Client: The target is a hemerythrin-like domain-containing protein from Candidatus Moranbacteria, and the site is a surface formed by its helices. The binder is a nanobody.

Target sequence: MNREIIIELKDEHRRIITLLNEVDMNGSQEKVKELILALQGIVVQHLHKEDTLIYPELLHSKNESIIMLGNGFLHSMTEYSVIFVDVTRRILESTNQFDSLLKEDYKKIKDKIKDRIFIEEKALFPVYEGLGEKQL

Starting nanobody: QVKLEESGGGLVQAGGSLRLSCAASGRTFDLLFIGWFRQTPGKERELVAAINLNFDFTHYADSVKGRFTISRDNAKSTVYLQMNSLKPEDTAVYYCAAADFNLNWAYWGPGTQVTVSS

Here is the predicted structure of the unmutated complex.
Amino acid sequence: MNREIIIELKDEHRRIITLLNEVDMNGSQEKVKELILALQGIVVQHLHKEDTLIYPELLHSKNESIIMLGNGFLHSMTEYSVIFVDVTRRILESTNQFDSLLKEDYKKIKDKIKDRIFIEEKALFPVYEGLGEKQL
Amino acid sequence: QVKLEESGGGLVQAGGSLRLSCAASGRTFDLLFIGWFRQTPGKERELVAAINLNFDFTHYADSVKGRFTISRDNAKSTVYLQMNSLKPEDTAVYYCAAADFNLNWAYWGPGTQVTVSS
Repeated sequence: MNREIIIELKDEHRRIITLLNEVDMNGSQEKVKELILALQGIVVQHLHKEDTLIYPELLHSKNESIIMLGNGFLHSMTEYSVIFVDVTRRILESTNQFDSLLKEDYKKIKDKIKDRIFIEEKALFPVYEGLGEKQL
Repeated sequence: QVKLEESGGGLVQAGGSLRLSCAASGRTFDLLFIGWFRQTPGKERELVAAINLNFDFTHYADSVKGRFTISRDNAKSTVYLQMNSLKPEDTAVYYCAAADFNLNWAYWGPGTQVTVSS
């Protein structure tokens, strides 16, 4: 069960990274908007799974370092979500060429999402899987 | 490796303030947390405050919430603990420590004494 959820979340990470890399802010606006809509759908479902399945288990731990890990990811999820929603809304609402500020903002949120994915796979998911192993 | 070195400890009256500094050097990009522990004689070290280096998210022990603030200066690779409204029970040796992504607190400074007189 816990391992199956982690496999699913990792698969979603690969799809998110693929979509983020396919976005070319200097290319077709129609293609960019298509990719951004797909990205929004995957990210929303991914965050919902983490919020309902991963974080509660960490936050109920007796280990203070595990609680700190969970709270850090949960807090940063809120911050990144606000930025992600703002940047994706501005892309979808654009009627002209994307300006340089929007292109830079997209690059920043792309890099933040990739960094978050790296830390989730390096720290969050192994800690979560370790909770399941102790129950076995 | 990572080297941590504390400064700023000393003697202070109850109700006073101190600011501790922790200078970090070496391979610090592999660290998840930098934090402050404290220890009184005969007791185990207790976590006082920590900062998540990837998200700038802070954590505090209940006993210091609202009085202590952890922060960092990325340009100087320094983490600070601002301690306000100090109480005699805050008297301890304060250690800067760092945790890797496996949640091992593997790196420790030599410690700095904080003494709060009534």

How should I read the comparisons?

Consultant: All structures and binding outcomes here come from computational prediction, not measurement. Each variant is built on the running best and compared with it. Numbering is sequential along each chain and follows no antibody scheme.

Client: What does H59L do in the binder's CDR2?

Consultant: It brings a large predicted loss. Binder H59 hydrogen-bonds to target E64 and rests against E64 and M68, while the leucine variant has no reliable placement. Leucine's side chain cannot hydrogen-bond, so leaving the acidic E64 without its partner is a plausible cause. The starting design remains the running best.

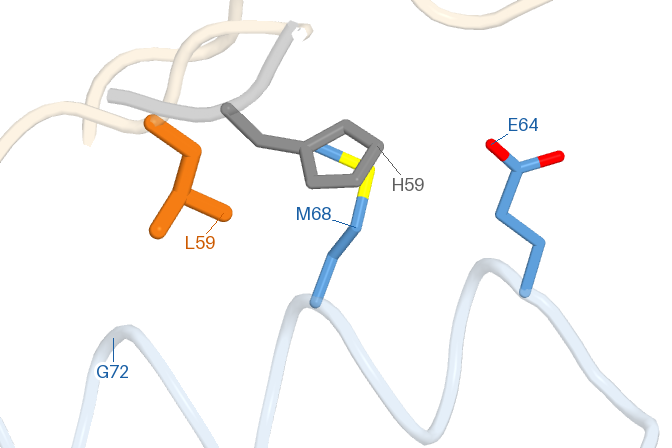
H59L is shown with target E64, M68 and G72, with the old side chain gray, the new one orange and target residues blue. Dashes in these pictures mark polar contacts in a single prediction; some don't hold up in repeat predictions, and the text doesn't count them.

Client: What about N54A, in the same loop?

Consultant: It comes out ahead in the prediction and is carried forward. Both asparagine and alanine touch target I119, and a methyl group may suit that hydrophobic neighbour better than a polar amide does. The gain comes even though binder L32 loosens its contact with target L69.

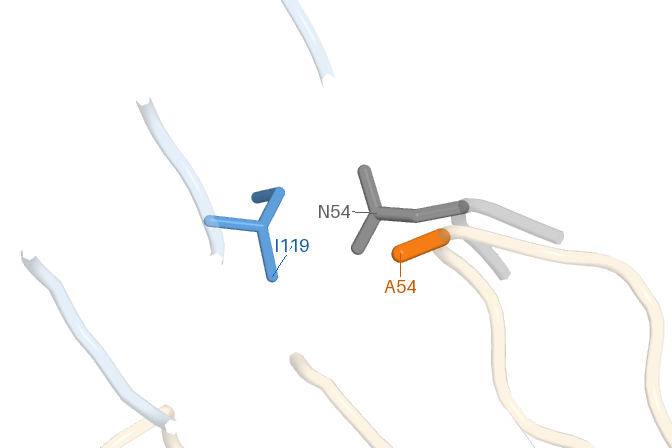
N54A is shown beside target I119.

Client: How does A50K fare, also in CDR2?

Consultant: That variant is much less likely to bind, by the model. Binder A50 lies against target M68, and with lysine no dependable complex emerges. A long, charged side chain probably fits poorly where a methyl group met methionine, so A50 stays.

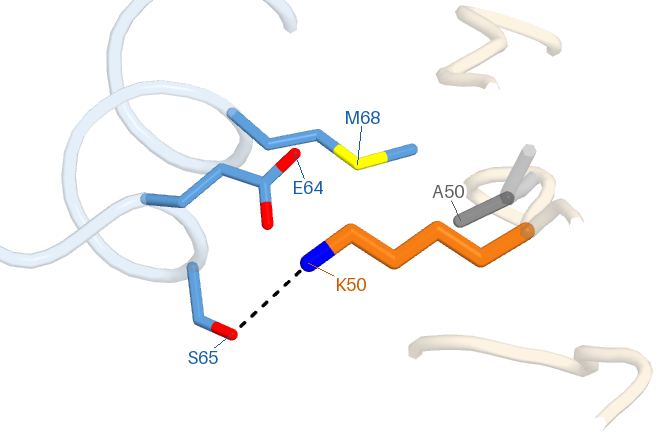
A50K appears with target E64, S65 and M68.

Client: And F55T, further along CDR2?

Consultant: It is predicted to be strongly deleterious and is dropped. The ring of binder F55 covers target G72, F73 and S76. Threonine is shorter and more polar and presumably cannot span that patch, though the variant's placement is too uncertain to describe new contacts.

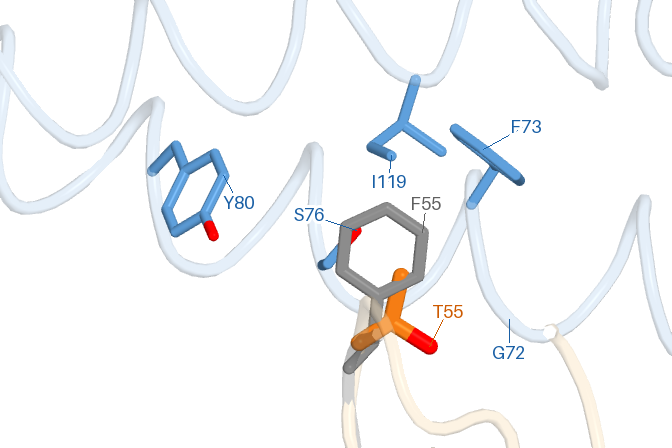
F55T is drawn with target G72, F73, S76, Y80 and I119.

Client: Moving to CDR3, what happens with L103Y?

Consultant: The variant falls far behind in the prediction, so leucine stays. Binder L103 nestles among target S65, I66 and V127, whereas tyrosine yields no convincing bound arrangement. Its rigid ring may be too bulky for that space.

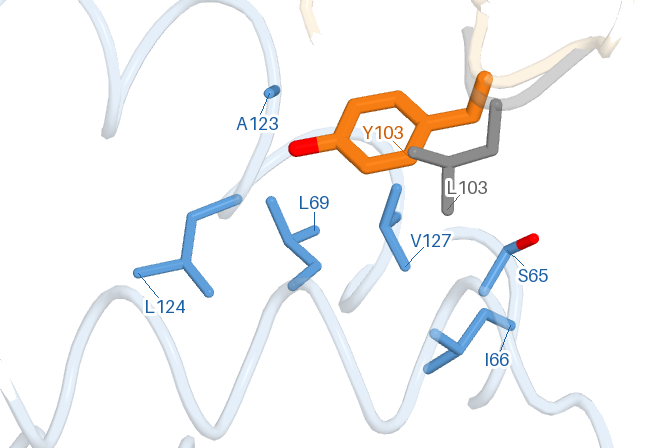
L103Y is laid onto the earlier design's pose, near target S65, I66, L69 and V127.

Client: What if F33N in CDR1 is paired with a CDR3 mutation, as F33N/L103F?

Consultant: The pair gives a large predicted loss and is discarded. The model cannot place this binder with confidence. Asparagine removes the ring that met target M68 and L69, while phenylalanine adds bulk where leucine met target I66 and V127. Either could hurt, and this variant cannot separate them.

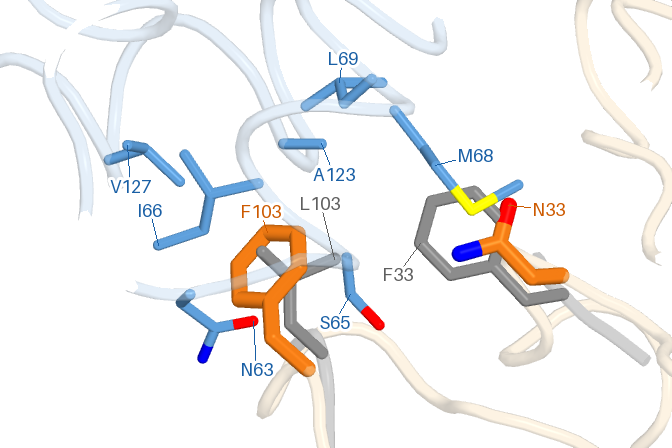
F33N/L103F is shown with target S65, I66, M68, L69 and V127.

Client: How about F101A/L103Y, both in CDR3?

Consultant: By the model, it is far less likely to bind, and neither mutation is kept. Binder F101 leans on target I119 and K122 in the running best, but the variant has no settled position. Since L103Y alone already fares badly, this says little about alanine at 101.

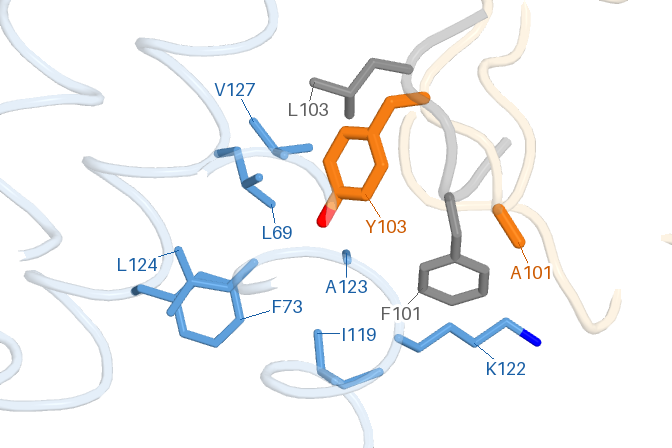
F101A/L103Y is laid onto the earlier design's pose, with target L69, I119, K122, A123 and V127.

Client: What does F101Y do by itself?

Consultant: It is predicted to be neutral. Tyrosine keeps the contacts with target I119 and K122 and also reaches F118 and A123. The site appears to accept either ring, but touching more residues brings no clear advantage. The running best still carries only N54A.

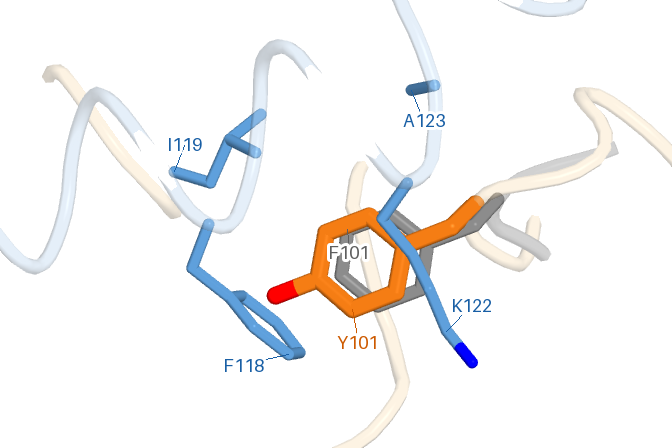
F101Y appears beside target F118, I119, K122 and A123.

Client: And L32Y, in CDR1?

Consultant: The prediction puts it far behind, so it is set aside. Binder L32 only grazes target L69 and A123, yet tyrosine leaves the complex without a trustworthy arrangement. Light contact need not mean spare room, and the ring may crowd the interface or disturb its own loop.

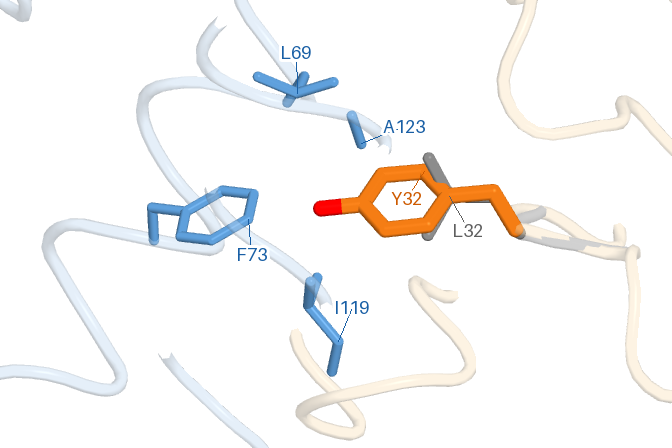
L32Y is drawn with target L69, F73, I119 and A123.

Client: What comes of F101Y/N102A in CDR3?

Consultant: There is a predicted gain, and both mutations join N54A in the running best. Binder Y101 meets target F118, K122 and A123, where phenylalanine met I119 and K122. Because F101Y alone is neutral on the same background, the gain points to N102A, at least alongside tyrosine. Neither residue at 102 makes lasting contact with the target, so the contacts do not explain it.

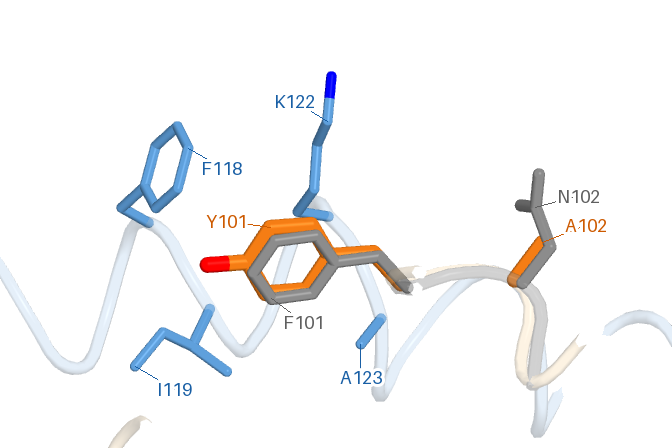
F101Y/N102A is shown with target F118, I119, K122 and A123.

Client: How does L103A do on that design?

Consultant: It produces a large predicted loss and is not adopted. Alanine removes most of the side chain that touched target S65, I66 and V127, and the binder's position becomes uncertain. This particular design seems to depend on that packing.

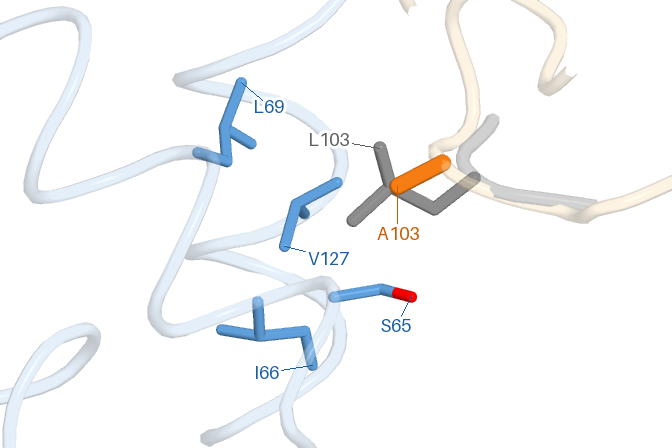
L103A appears with target S65, I66, L69 and V127.

Client: And the combination Y101F/L103A?

Consultant: It too comes out far behind in the prediction, leaving the running best unchanged. Binder position 101, which touched target F118, K122 and A123, loses its hydroxyl, and again no reliable complex forms. L103A is enough to cause such a loss, and restoring phenylalanine does not rescue it.

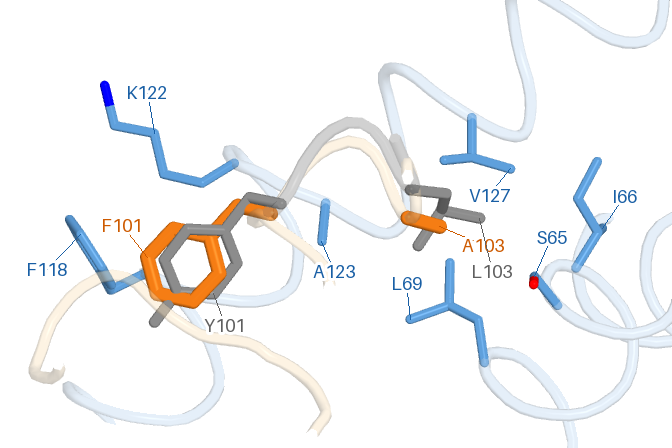
Y101F/L103A is drawn with target S65, I66, F118, K122, A123 and V127.

Client: What about N52L/Y101F, spanning CDR2 and CDR3?

Consultant: This is predicted to be strongly beneficial. Binder N52 only brushed target G72, whereas leucine packs against it, and F101 returns to target I119 and K122. Elsewhere, binder L32 gains contacts with target L69 and A123, while binder H59 loses its packing against E64 but keeps the hydrogen bond.

Glycine leaves a helix surface open, and leucine may cover it better than a polar amide. The earlier neutral swap at 101 makes N52L the likelier contributor, although this comparison does not isolate it. The running best is now N52L/N54A/N102A.

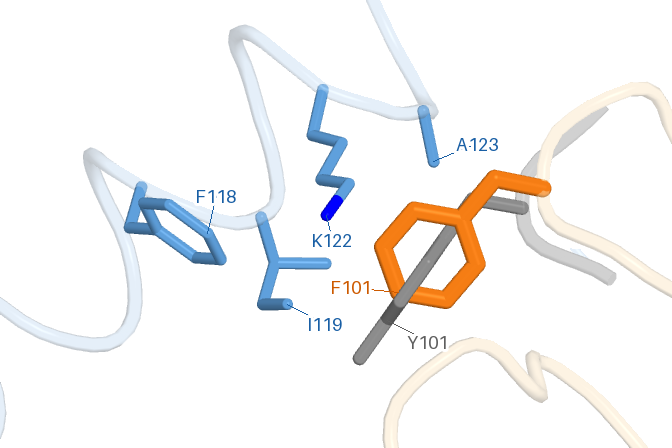
The Y101F mutation is shown with target F118, I119, K122 and A123.

Client: How does L32I/F33Y fare in CDR1?

Consultant: It comes out about level in the prediction and is not carried forward. Binder I32 keeps target L69 but gives up A123. Binder Y33 hydrogen-bonds to the backbone of target S65 and L69 and lies against S65 and M68, where phenylalanine lay against M68 and L69. Binder H59 also regains its packing with target E64. The new bonds may merely offset lost packing and the cost of burying a hydroxyl.

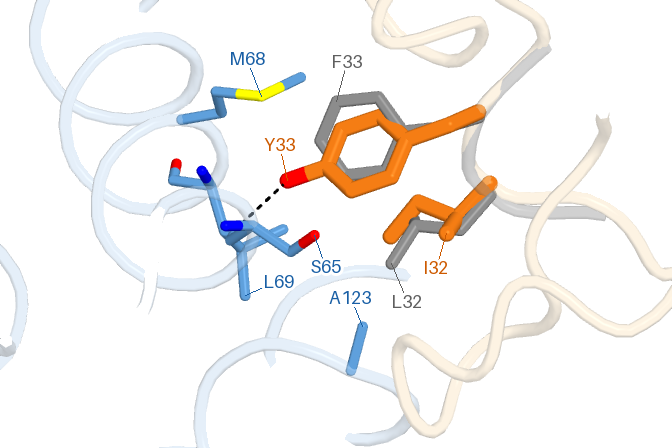
L32I/F33Y appears with target S65, M68, L69 and A123.

Client: And F57Y in CDR2?

Consultant: The model finds it about as likely to bind, so F57 stays. Both rings rest on target N71, G72 and H75. The shared aromatic face probably does the work, with the hydroxyl adding little.

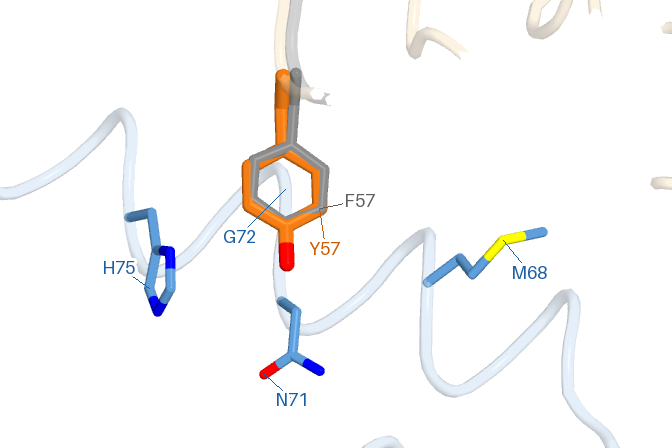
F57Y is drawn beside target M68, N71, G72 and H75.

Client: What happens with D30S/L52A, in CDR1 and CDR2?

Consultant: The result is a large predicted loss, and the pair is rejected. Binder position 30 has no persistent target contact either way, while alanine at 52 loses target G72. Binder L47 also leaves target M68, and binder F55 leaves target Y80.

New contacts do not compensate: a backbone hydrogen bond from binder D56 to target H75, and packing of binder F57 and L103 against target M68 and L69 respectively. Losing leucine's cover over G72 is a reasonable explanation, but D30S cannot be excluded.

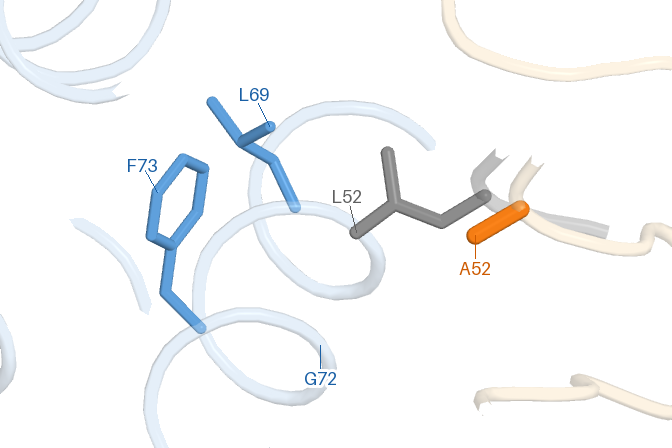
The L52A mutation is shown with target L69, G72 and F73.

Client: What does L103A do on the current running best?

Consultant: Here it is predicted to be neutral, and L103 is retained. Alanine loses target I66 and only skims S65 and V127, while binder F101 picks up target A123. This variant differs from the earlier Y101F/L103A variant only in having leucine at 52. That suggests L52 supports the interface enough to make the packing at 103 dispensable, so a mutation's effect depends on its background.

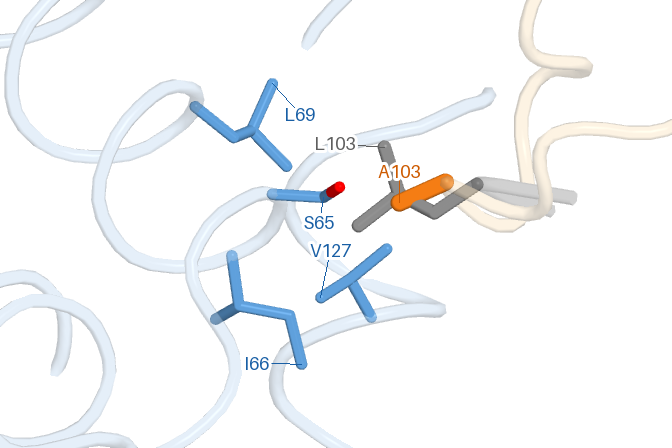
L103A is drawn with target S65, I66, L69 and V127.

Client: Which design is best overall?

Consultant: The N52L/N54A/N102A design, which comes out far ahead of the start in the prediction and has a confidently modelled interface.

Final nanobody: QVKLEESGGGLVQAGGSLRLSCAASGRTFDLLFIGWFRQTPGKERELVAAILLAFDFTHYADSVKGRFTISRDNAKSTVYLQMNSLKPEDTAVYYCAAADFALNWAYWGPGTQVTVSS

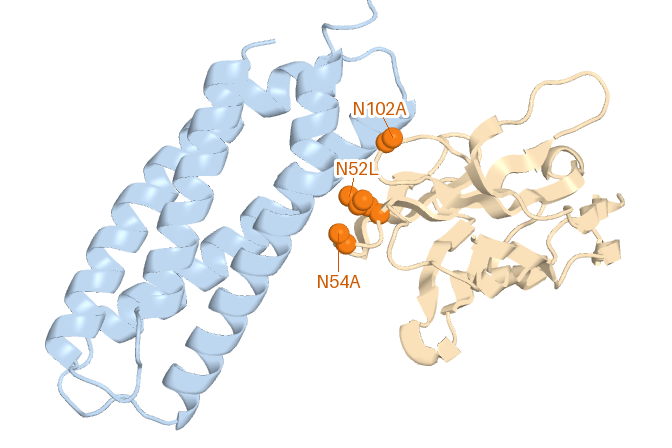
The whole final complex is shown with the target pale blue, the binder pale orange and the side chains that differ from the start as orange spheres.

Client: So what does this target want from a binder?

Consultant: The predictions favor a closely fitted, mostly hydrophobic surface. In CDR2, that means leucine at 52 over target G72, and small alanines at 50 and 54 against target M68 and I119 respectively. They favor phenylalanine at 55, which in the final design reaches target F73, S76, Y80 and R116, and accept phenylalanine or tyrosine at 57 along target N71, G72 and H75.

Binder L32 and F33 together cover target M68, L69 and A123, with the isoleucine and tyrosine pair tolerated, and framework L47 adds packing at target E64 and M68. In CDR3, either phenylalanine or tyrosine at 101 suits the patch around target K122, and alanine is favored at 102 without a steady contact. Leucine at 103 fits target S65, I66 and V127, with alanine tolerated only in the design containing L52. Hydrogen bonds link binder H59 to target E64 and binder W105 to target S65, though no variant tests W105.

The predictions argue against lysine at 50, threonine at 55, leucine at 59, and tyrosine at 32 or 103. Extra contacts or hydrogen bonds do not by themselves bring a predicted gain, so each side chain is best judged by its size, its chemistry and the rest of the design.